# Antibody mutations against a stress-response A/B barrel protein

The target is a Stress-response A/B barrel domain-containing protein from Pseudomonadota, and the binder is an antibody Fv. Nothing here is measured: all structures and outcomes are computed predictions.

Target: MIRHIVFFTAQRREDVETIRLSLSRLGDIPHSLAFEVVANAKVDPLGNDIDVVVYGEFADEAALAAYKAHPIYDETTRRVRPLRELRYSADFRSTLR

Starting design: VH: EVQLVQSGAEVKKPGESLKISCKGSGYNSAIHWIGWVRQMPGKGLEWMGYIFLTNSYTRYSEKFKVQVTISADKSISTAYLQWSSLKASDTAMYYCARQKKLDSGYTVMDVWGQGTLVTVSS VL: DIVMTQTPLSLSVTPGQPASISCRSSQSLLDFDGINLLHWYLQKPGQSPQLLIYEGSNRASGVPDRFSGSGSGTDFTLKISRVEAEDVGVYYCMQDMEEPYTFGQGTKVEIK

The predicted pose of the binder on its target:
């Protein structure tokens, strides 16, 4: 199982909810086993600047590649890029399951 | 190696139906899209829409949304452009193009079919 | 819709001389990461279009280095440093910043 995590910051505070809603369309893409887009609770006092978190679980690399290749992914990228500042992502195999 | 092969030229009358094809080879069609572009005689290029072959997700230019249907058969890596009732104003060259994902995360039409000339005359 | 305006619409060039084609968009094509969603195509006589330059300045595979793209935002330029006979055809700029994706009206390049 691959865990896919993407962190976003907004250029402007008023755009955080628009970014979250736009990214939520990624949940309409088939290929994930679990998927959510949530606002950061901002409880950690160290470097806690992330506004929106995308979390997805995929069975394998092929499922993740098909998810990233889907036109909704490109459409979402084009909508979010003018609004977000930073984007960081990680993909890893979980040792928990 | 990467190729898009389109169906041959068509001569039709107004009111007839038509379905033209675009078959891809030499790449993984499951993770690439096919766009359609019209070129009227002596004119420039017009984007019509695209399709993702794996699940037939489609987007249309509003200009063409009612005029044509874009569809696919993923089992043979083929996209289609279809008219239910042709008009003389549909006379044009029609291209398909593969949209390839770039390192930026965006896509671009990088490989084009040879074109299908459609002539509609009474 | 984003309007793409090319100038000139026609260009006659002596072989070995440079050529320059301008493309202007009605809206900025620059994203936050500094990527311009502007591409250049060449349609040679009797052929389908071929990609020359993508995202403002990157040459597509197999495109000679005499072709270069520059500009950002709303104003873009395609340059051919030394025009050859095989460069004749119609050049199009194209944006895919937002749907509907749109092309410029084309610039016909001829050898004189």
């Amino acid at each position: 199982m691959i865990r896919h995590i993407v962190f976003f910051t907004a250029q402007r505070r008023e755009d955080v909810e628009t970014i979250r809603l736009s990214l939520s369309r990624l949940g309409d893409i088939p290929h994930s086993l679990a998927f959510e887009v949530v606002a950061n609770a901002k409880v950690d006092p160290l470097g806690n600047d992330i506004d929106v978190v995308v979390y997805g679980e995929f069975a394998d690399e092929a499922a993740l590649a098909a998810y990233k290749a889907h036109p909704i992914y490109d459409e979402t990228t084009r909508r979010v890029r003018p609004l977000r500042e930073l984007r960081y992502s990680a993909d890893f195999r979980s040792t928990l399951r | 190696e990467v190729q898009l092969v389109q169906s041959g030229a068509e001569v039709k009358k107004p009111g007839e139906s038509l379905k033209i094809s675009c078959k891809g080879s030499g790449y993984n069609s499951a993770i690439h899209w096919i766009g359609w572009v019209r070129q009227m005689p002596g004119k420039g290029l017009e984007w019509m829409g695209y399709i993702f072959l794996t699940n037939s997700y489609t987007r249309y230019s509003e200009k063409f949304k009612v005029q044509v249907t874009i569809s696919a058969d993923k089992s043979i890596s083929t996209a289609y452009l279809q008219w239910s009732s042709l008009k003389a104003s549909d006379t044009a060259m029609y291209y398909c193009a593969r949209q390839k994902k770039l390192d930026s995360g965006y896509t671009v039409m990088d490989v084009w079919g040879q074109g299908t000339l459609v002539t509609v005359s009474s | 819709d984003i309007v793409m305006t090319q100038t000139p619409l026609s260009l006659s060039v002596t072989p070995g001389q440079p050529a320059s084609i301008s493309c202007r968009s009605s809206q900025s094509l620059l994203d936050f990461d500094g990527i311009n969603l502007l591409h250049w195509y060449l349609q040679k006589p009797g052929q389908s279009p071929q990609l020359l330059i993508y995202e403002g300045s990157n040459r597509a595979s197999g495109v000679p280095d005499r072709f270069s793209g520059s500009g950002s935002g709303t104003d873009f330029t395609l340059k051919i440093s030394r025009v050859e006979a095989e460069d004749v055809g119609v050049y199009y700029c194209m944006q895919d910043m937002e749907e509907p994706y749109t092309f410029g009206q084309g610039t016909k390049v001829e050898i004189k």

Numbering is sequential along each chain. The Fv sits on a mostly helical patch. Heavy-chain Trp33, Tyr50, Phe52 and Tyr57 surround target Pro71, while heavy-chain Arg59 pairs with target Glu75. Light-chain aspartates form salt bridges to target Arg78, Arg81 and Arg84.

## Candidate 1

With heavy-chain Arg59 to Ser and light-chain Glu99 to Tyr, predicted binding worsens sharply. Tyrosine removes a negative charge near target Glu75, but serine cannot keep arginine's salt bridge to that residue. The loss may outweigh the relief, though no reliable pose shows this.

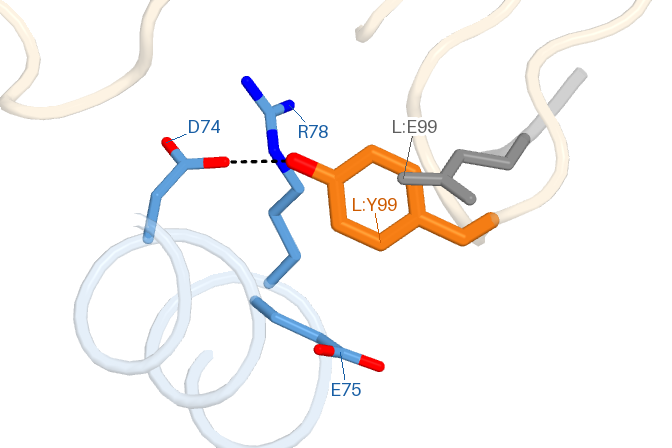
Light-chain Glu99 to Tyr near target Asp74, Glu75 and Arg78, with the old side chain gray, the new one orange and target residues blue. These views use one predicted model apiece and draw its polar contacts as dashes; the discussion ignores those that don't recur across predictions.

## Candidate 2

Affinity with heavy-chain Tyr57 to Trp and light-chain Asp33 to Pro is estimated to be far below the incumbent's. The mutations remove a hydroxyl suited to target Glu75 and a carboxylate bridging target Arg81 and Arg84. Proline may also distort the loop, but the new contacts are uncertain.

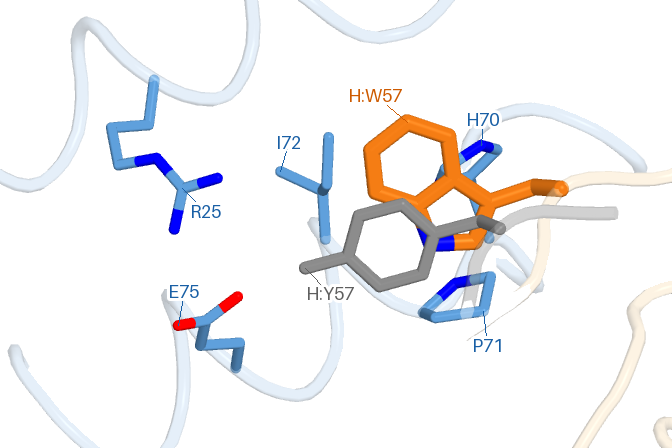
Heavy-chain Tyr57 to Trp near target His70, Pro71, Ile72 and Glu75.

## Candidate 3

With heavy-chain Gly105 to Asn and light-chain Asp31 to Asn, the modelled interaction loses much strength against the incumbent. No dependable pose emerges. Neutralizing the aspartate forfeits its salt bridge to target Arg81, and the glycine, which only grazes target Asp74, may matter for loop shape.

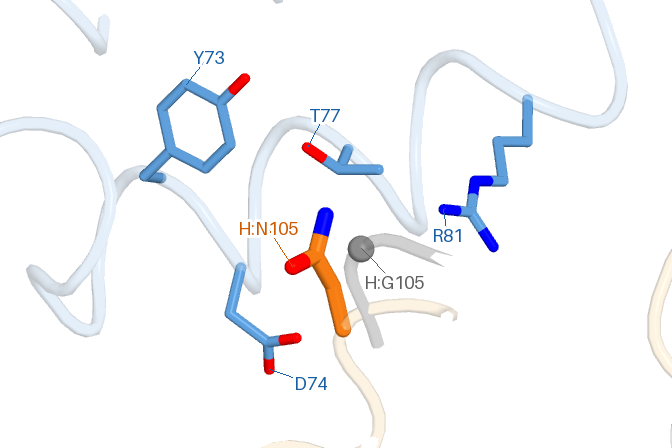
Heavy-chain Gly105 to Asn near target Tyr73, Asp74, Thr77 and Arg81.

## Candidate 4

For heavy-chain Ile31 to Leu and Asn55 to Asp, the computed verdict is beneficial. Leucine rests against target Ala65 and Ala66, whereas isoleucine meets Ala69. Aspartate keeps the hydrogen bond to target His70 and adds packing there, plausibly because a carboxylate is a strong acceptor for histidine.

Elsewhere, the light chain gains contacts with target Pro82 and Arg78, while heavy-chain Tyr50 loses its hydrogen bond to target Glu75. Neither mutation can be credited alone, and both pass into the new incumbent.

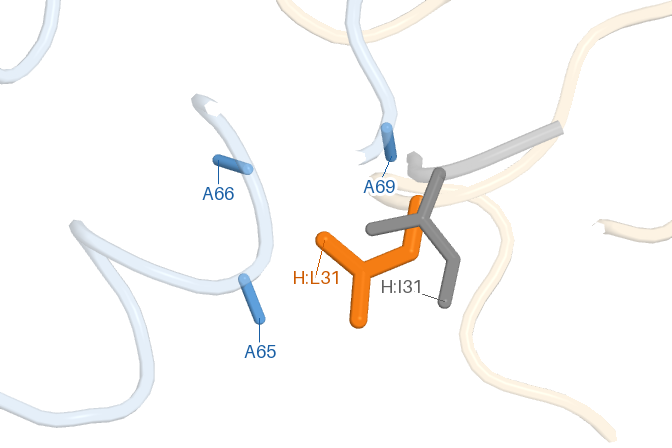
Heavy-chain Ile31 to Leu near target Ala65, Ala66 and Ala69.

## Candidate 5

Carrying heavy-chain Tyr57 to Asp and light-chain Glu98 to Asp, the Fv is predicted to bind far more loosely. Its placement is uncertain. The glutamate has no steady target contact, so the likelier cost is trading a ring that covers target His70, Pro71 and Ile72 for a negative charge near Glu75.

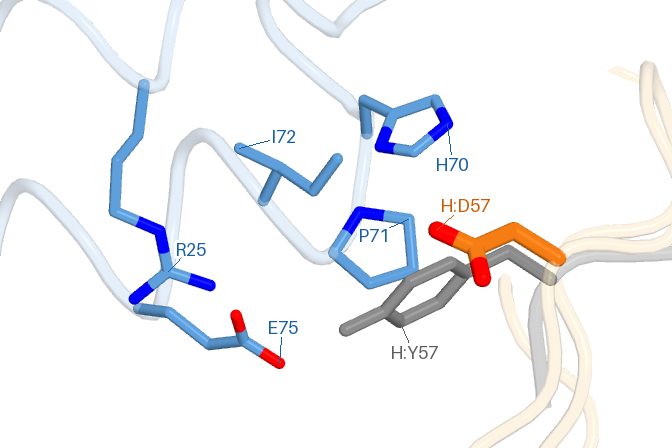
Heavy-chain Tyr57 to Asp near target His70, Pro71, Ile72 and Glu75.

## Candidate 6

With heavy-chain Phe52 to Trp and light-chain Leu37 to Arg, predicted binding worsens greatly. Tryptophan may be too large for phenylalanine's place against target Ala69, His70 and Pro71. Arginine could repel target Arg78, which leucine just brushes. Without a trustworthy pose, both remain guesses.

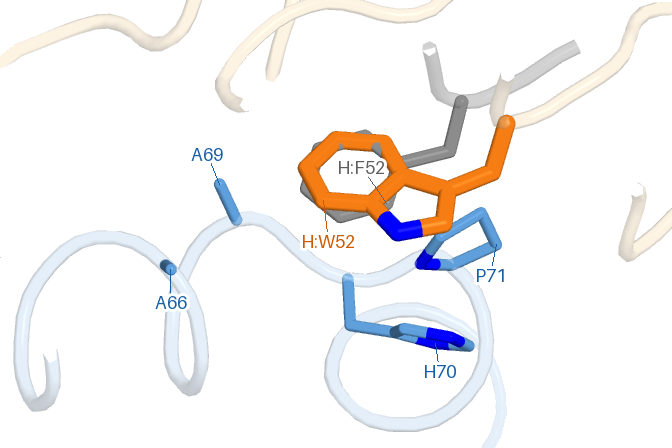
Heavy-chain Phe52 to Trp near target Ala69, His70 and Pro71.

## Candidate 7

Affinity with heavy-chain Asp55 to His and Arg59 to His is estimated to be much lower than the incumbent's. The new contacts are unresolved. Largely neutral histidines probably substitute poorly for the charged partners of target His70 and Glu75.

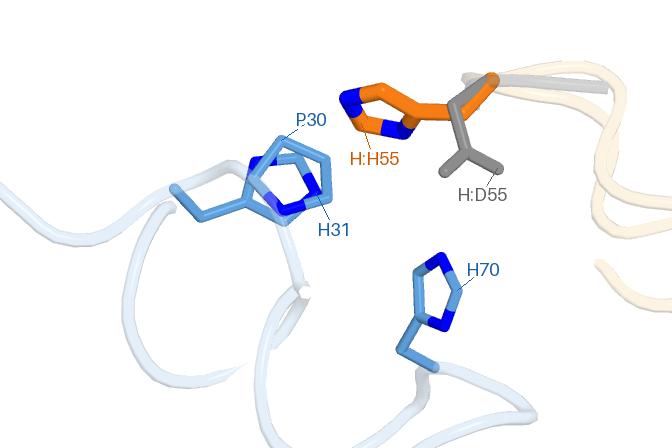
Heavy-chain Asp55 to His, laid onto the earlier design's pose, near target Pro30, His31 and His70.

## Candidate 8

With heavy-chain Trp33 to Leu and Lys101 to Trp, the modelled interaction loses strength. Leucine still meets target Pro71 but gives up packing against Asp74 and a hydrogen bond to the Ala69 backbone. The new tryptophan takes over both contacts, yet drops lysine's bond to the target Lys68 backbone. Losing a positive charge near target Asp74 may also hurt.

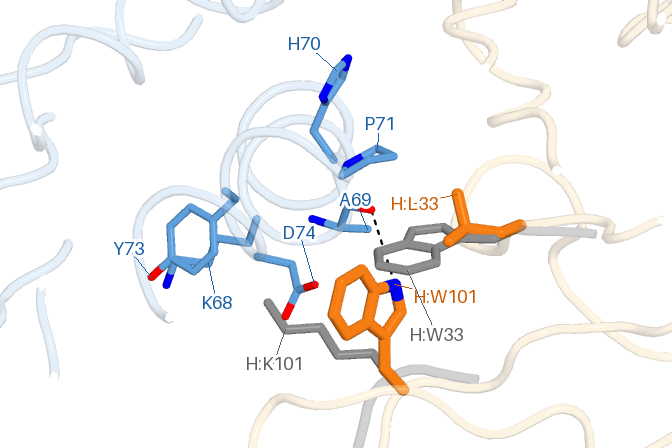
Heavy-chain Trp33 to Leu and Lys101 to Trp near target Lys68, Ala69, Pro71 and Asp74.

## Candidate 9

For heavy-chain Asp55 to Met and Tyr106 to Trp, the computed verdict is strongly detrimental. The Fv has no reliable placement. Methionine is unlikely to keep the hydrogen bond to target His70, and tryptophan may disturb tyrosine's packing against target Arg78 and Arg81 and its hydrogen bond to the latter.

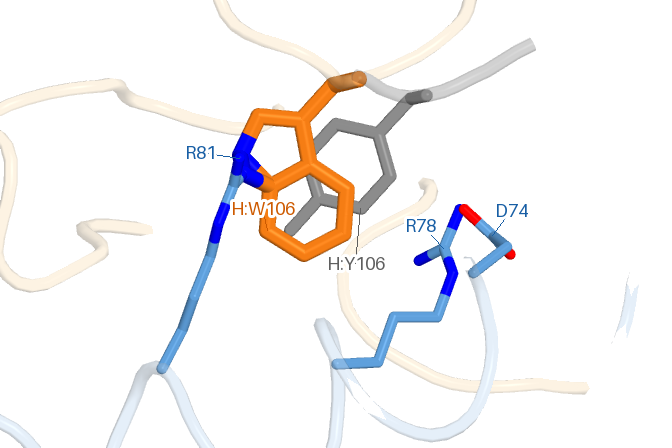
Heavy-chain Tyr106 to Trp near target Asp74, Arg78 and Arg81.

## Candidate 10

Carrying heavy-chain Leu31 to Glu and Tyr57 to Trp, the Fv is expected to bind much more loosely. Glutamate seems ill suited to nonpolar target Ala65 and Ala66, and the larger ring may crowd target Pro71. The pose is too uncertain to tell.

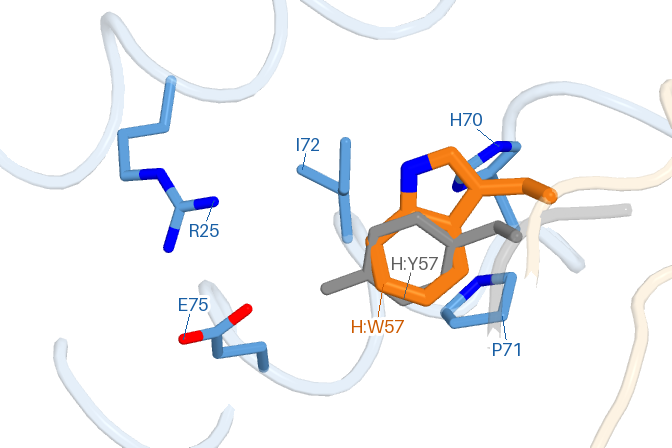
Heavy-chain Tyr57 to Trp near target Arg25, His70, Pro71, Ile72 and Glu75.

## Candidate 11

With heavy-chain Tyr57 to Phe and light-chain Tyr101 to Gly, predicted binding improves. Phenylalanine keeps the packing against target His70, Pro71 and Ile72 but releases Glu75, suggesting that the ring matters more than the hydroxyl. Glycine removes a marginal contact with target Arg78.

Light-chain Asp96 gains a salt bridge to that arginine as light-chain Met97 loses a backbone bond to it, and heavy-chain Asp55 adds a hydrogen bond to target His31. Both mutations join the incumbent, their separate effects unknown.

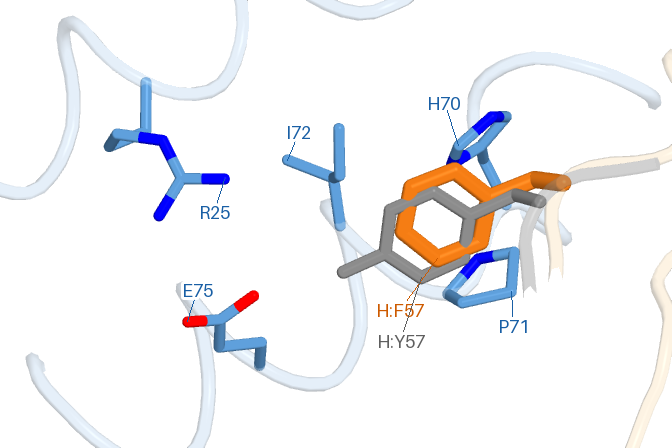
Heavy-chain Tyr57 to Phe near target His70, Pro71, Ile72 and Glu75.

## Candidate 12

Affinity with heavy-chain Asp55 to Ser and Phe57 to His is estimated to fall far below the incumbent's. No credible pose results. Serine may be too short to span target His31 and His70, while the more polar ring may suit target Pro71 and Ile72 less well.

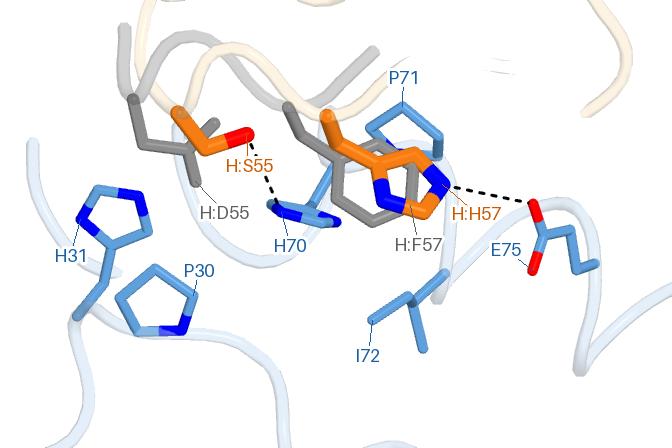
Heavy-chain Asp55 to Ser and Phe57 to His near target His31, His70, Pro71 and Ile72.

## Candidate 13

With heavy-chain Phe52 to Val and Asp55 to Ile, the modelled interaction weakens greatly. The geometry is uncertain, but valine probably covers less of target Ala66, Ala69, His70 and Pro71, and isoleucine's side chain cannot hydrogen-bond to either target histidine.

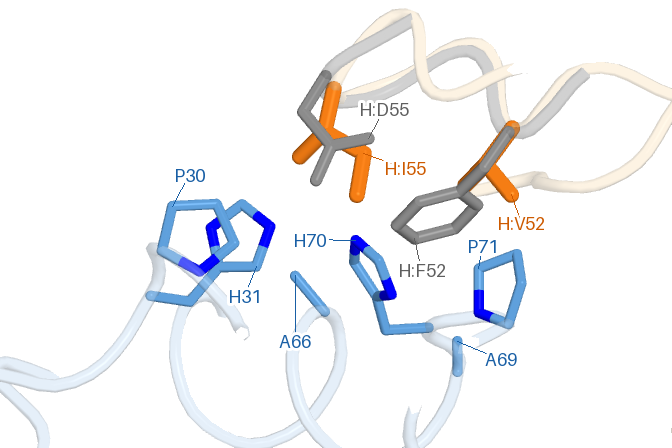
Heavy-chain Phe52 to Val and Asp55 to Ile, laid onto the earlier design's pose, near target His31, Ala69, His70 and Pro71.

## Candidate 14

For heavy-chain Trp33 to Arg and Lys101 to Arg, the computed verdict is beneficial. Both arginines form salt bridges to target Asp74, where tryptophan offers only packing. Heavy-chain Arg33 stays against target Pro71 but loses the bond to the Ala69 backbone. Heavy-chain Arg101 keeps the bond to the target Lys68 backbone and leans on Ala69.

Charge pairing plausibly outweighs the loss of hydrogen bonds from heavy-chain Ser104 and Tyr106 to target Arg81. The pair is carried forward.

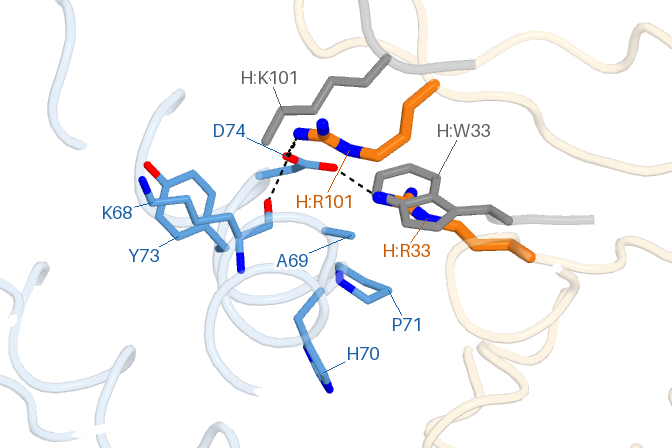
Heavy-chain Trp33 to Arg and Lys101 to Arg near target Lys68, Ala69, Pro71 and Asp74.

## Candidate 15

Carrying heavy-chain Asp55 to Thr and Tyr106 to Ala, the Fv is predicted to bind far more loosely. Threonine lacks the carboxylate linking target His31 and His70, and alanine lacks the ring lying against target Arg78. Either loss could matter, and no firm pose distinguishes them.

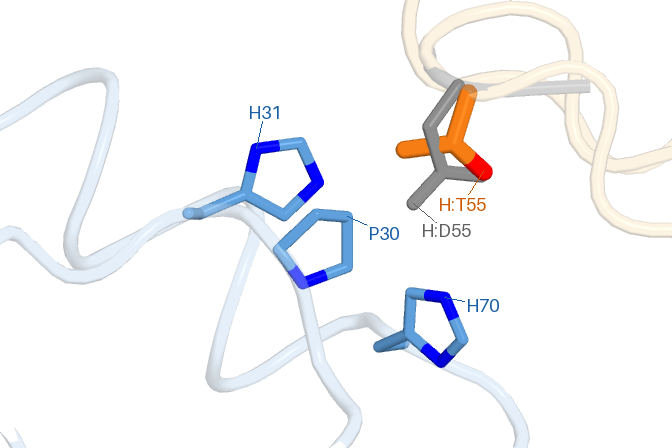
Heavy-chain Asp55 to Thr, laid onto the earlier design's pose, near target Pro30, His31 and His70.

## Candidate 16

With heavy-chain Phe57 to Tyr and light-chain Ile35 to Asn, predicted binding worsens sharply. Tyrosine adds hydrogen bonds to target Arg25 and Glu75, and asparagine grazes target Arg81 where isoleucine has no steady contact. The heavy chain regains bonds to that arginine, but its Thr54 and Asp55 lose target His31. These mixed changes do not readily explain so large a drop.

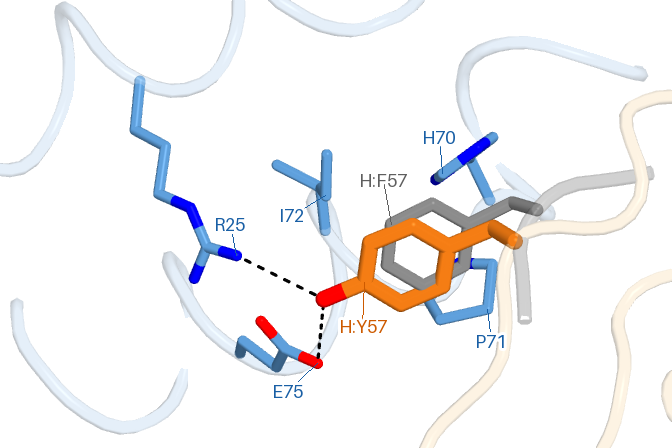
Heavy-chain Phe57 to Tyr near target Arg25, His70, Pro71, Ile72 and Glu75.

## The final design and what the target wants

Candidate 14 is the best overall, predicted to bind far better than the start, with moderate confidence in its interface. It carries heavy-chain Leu31, Arg33, Asp55, Phe57 and Arg101, plus light-chain Gly101.

Final design: VH: EVQLVQSGAEVKKPGESLKISCKGSGYNSALHRIGWVRQMPGKGLEWMGYIFLTDSFTRYSEKFKVQVTISADKSISTAYLQWSSLKASDTAMYYCARQKRLDSGYTVMDVWGQGTLVTVSS VL: DIVMTQTPLSLSVTPGQPASISCRSSQSLLDFDGINLLHWYLQKPGQSPQLLIYEGSNRASGVPDRFSGSGSGTDFTLKISRVEAEDVGVYYCMQDMEEPGTFGQGTKVEIK

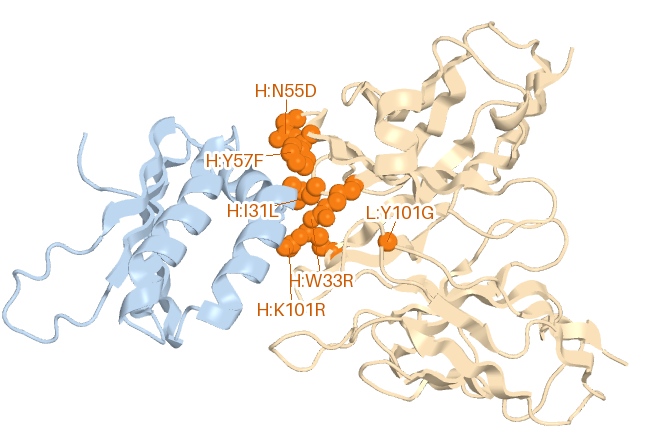
The final complex, with the target pale blue, the binder pale orange and side chains that differ from the start as orange spheres.

Because every mutation comes paired, preferences at single positions are inferences. On the heavy chain, the predictions favor phenylalanines at 52 and 57 around target Pro71, leucine at 31 against target Ala65 and Ala66, and aspartate at 55 between target His31 and His70. They also favor matched charges: heavy-chain arginines at 33 and 101 for target Asp74, another at 59 for target Glu75, and light-chain Asp33 for target Arg81. Heavy-chain Tyr106 is best kept against target Arg78.

The predictions disfavor designs that put tryptophan or a smaller side chain at heavy-chain 52 or 57, replace heavy-chain Asp55, or strip the charge from heavy-chain Arg59 or light-chain Asp31 or Asp33.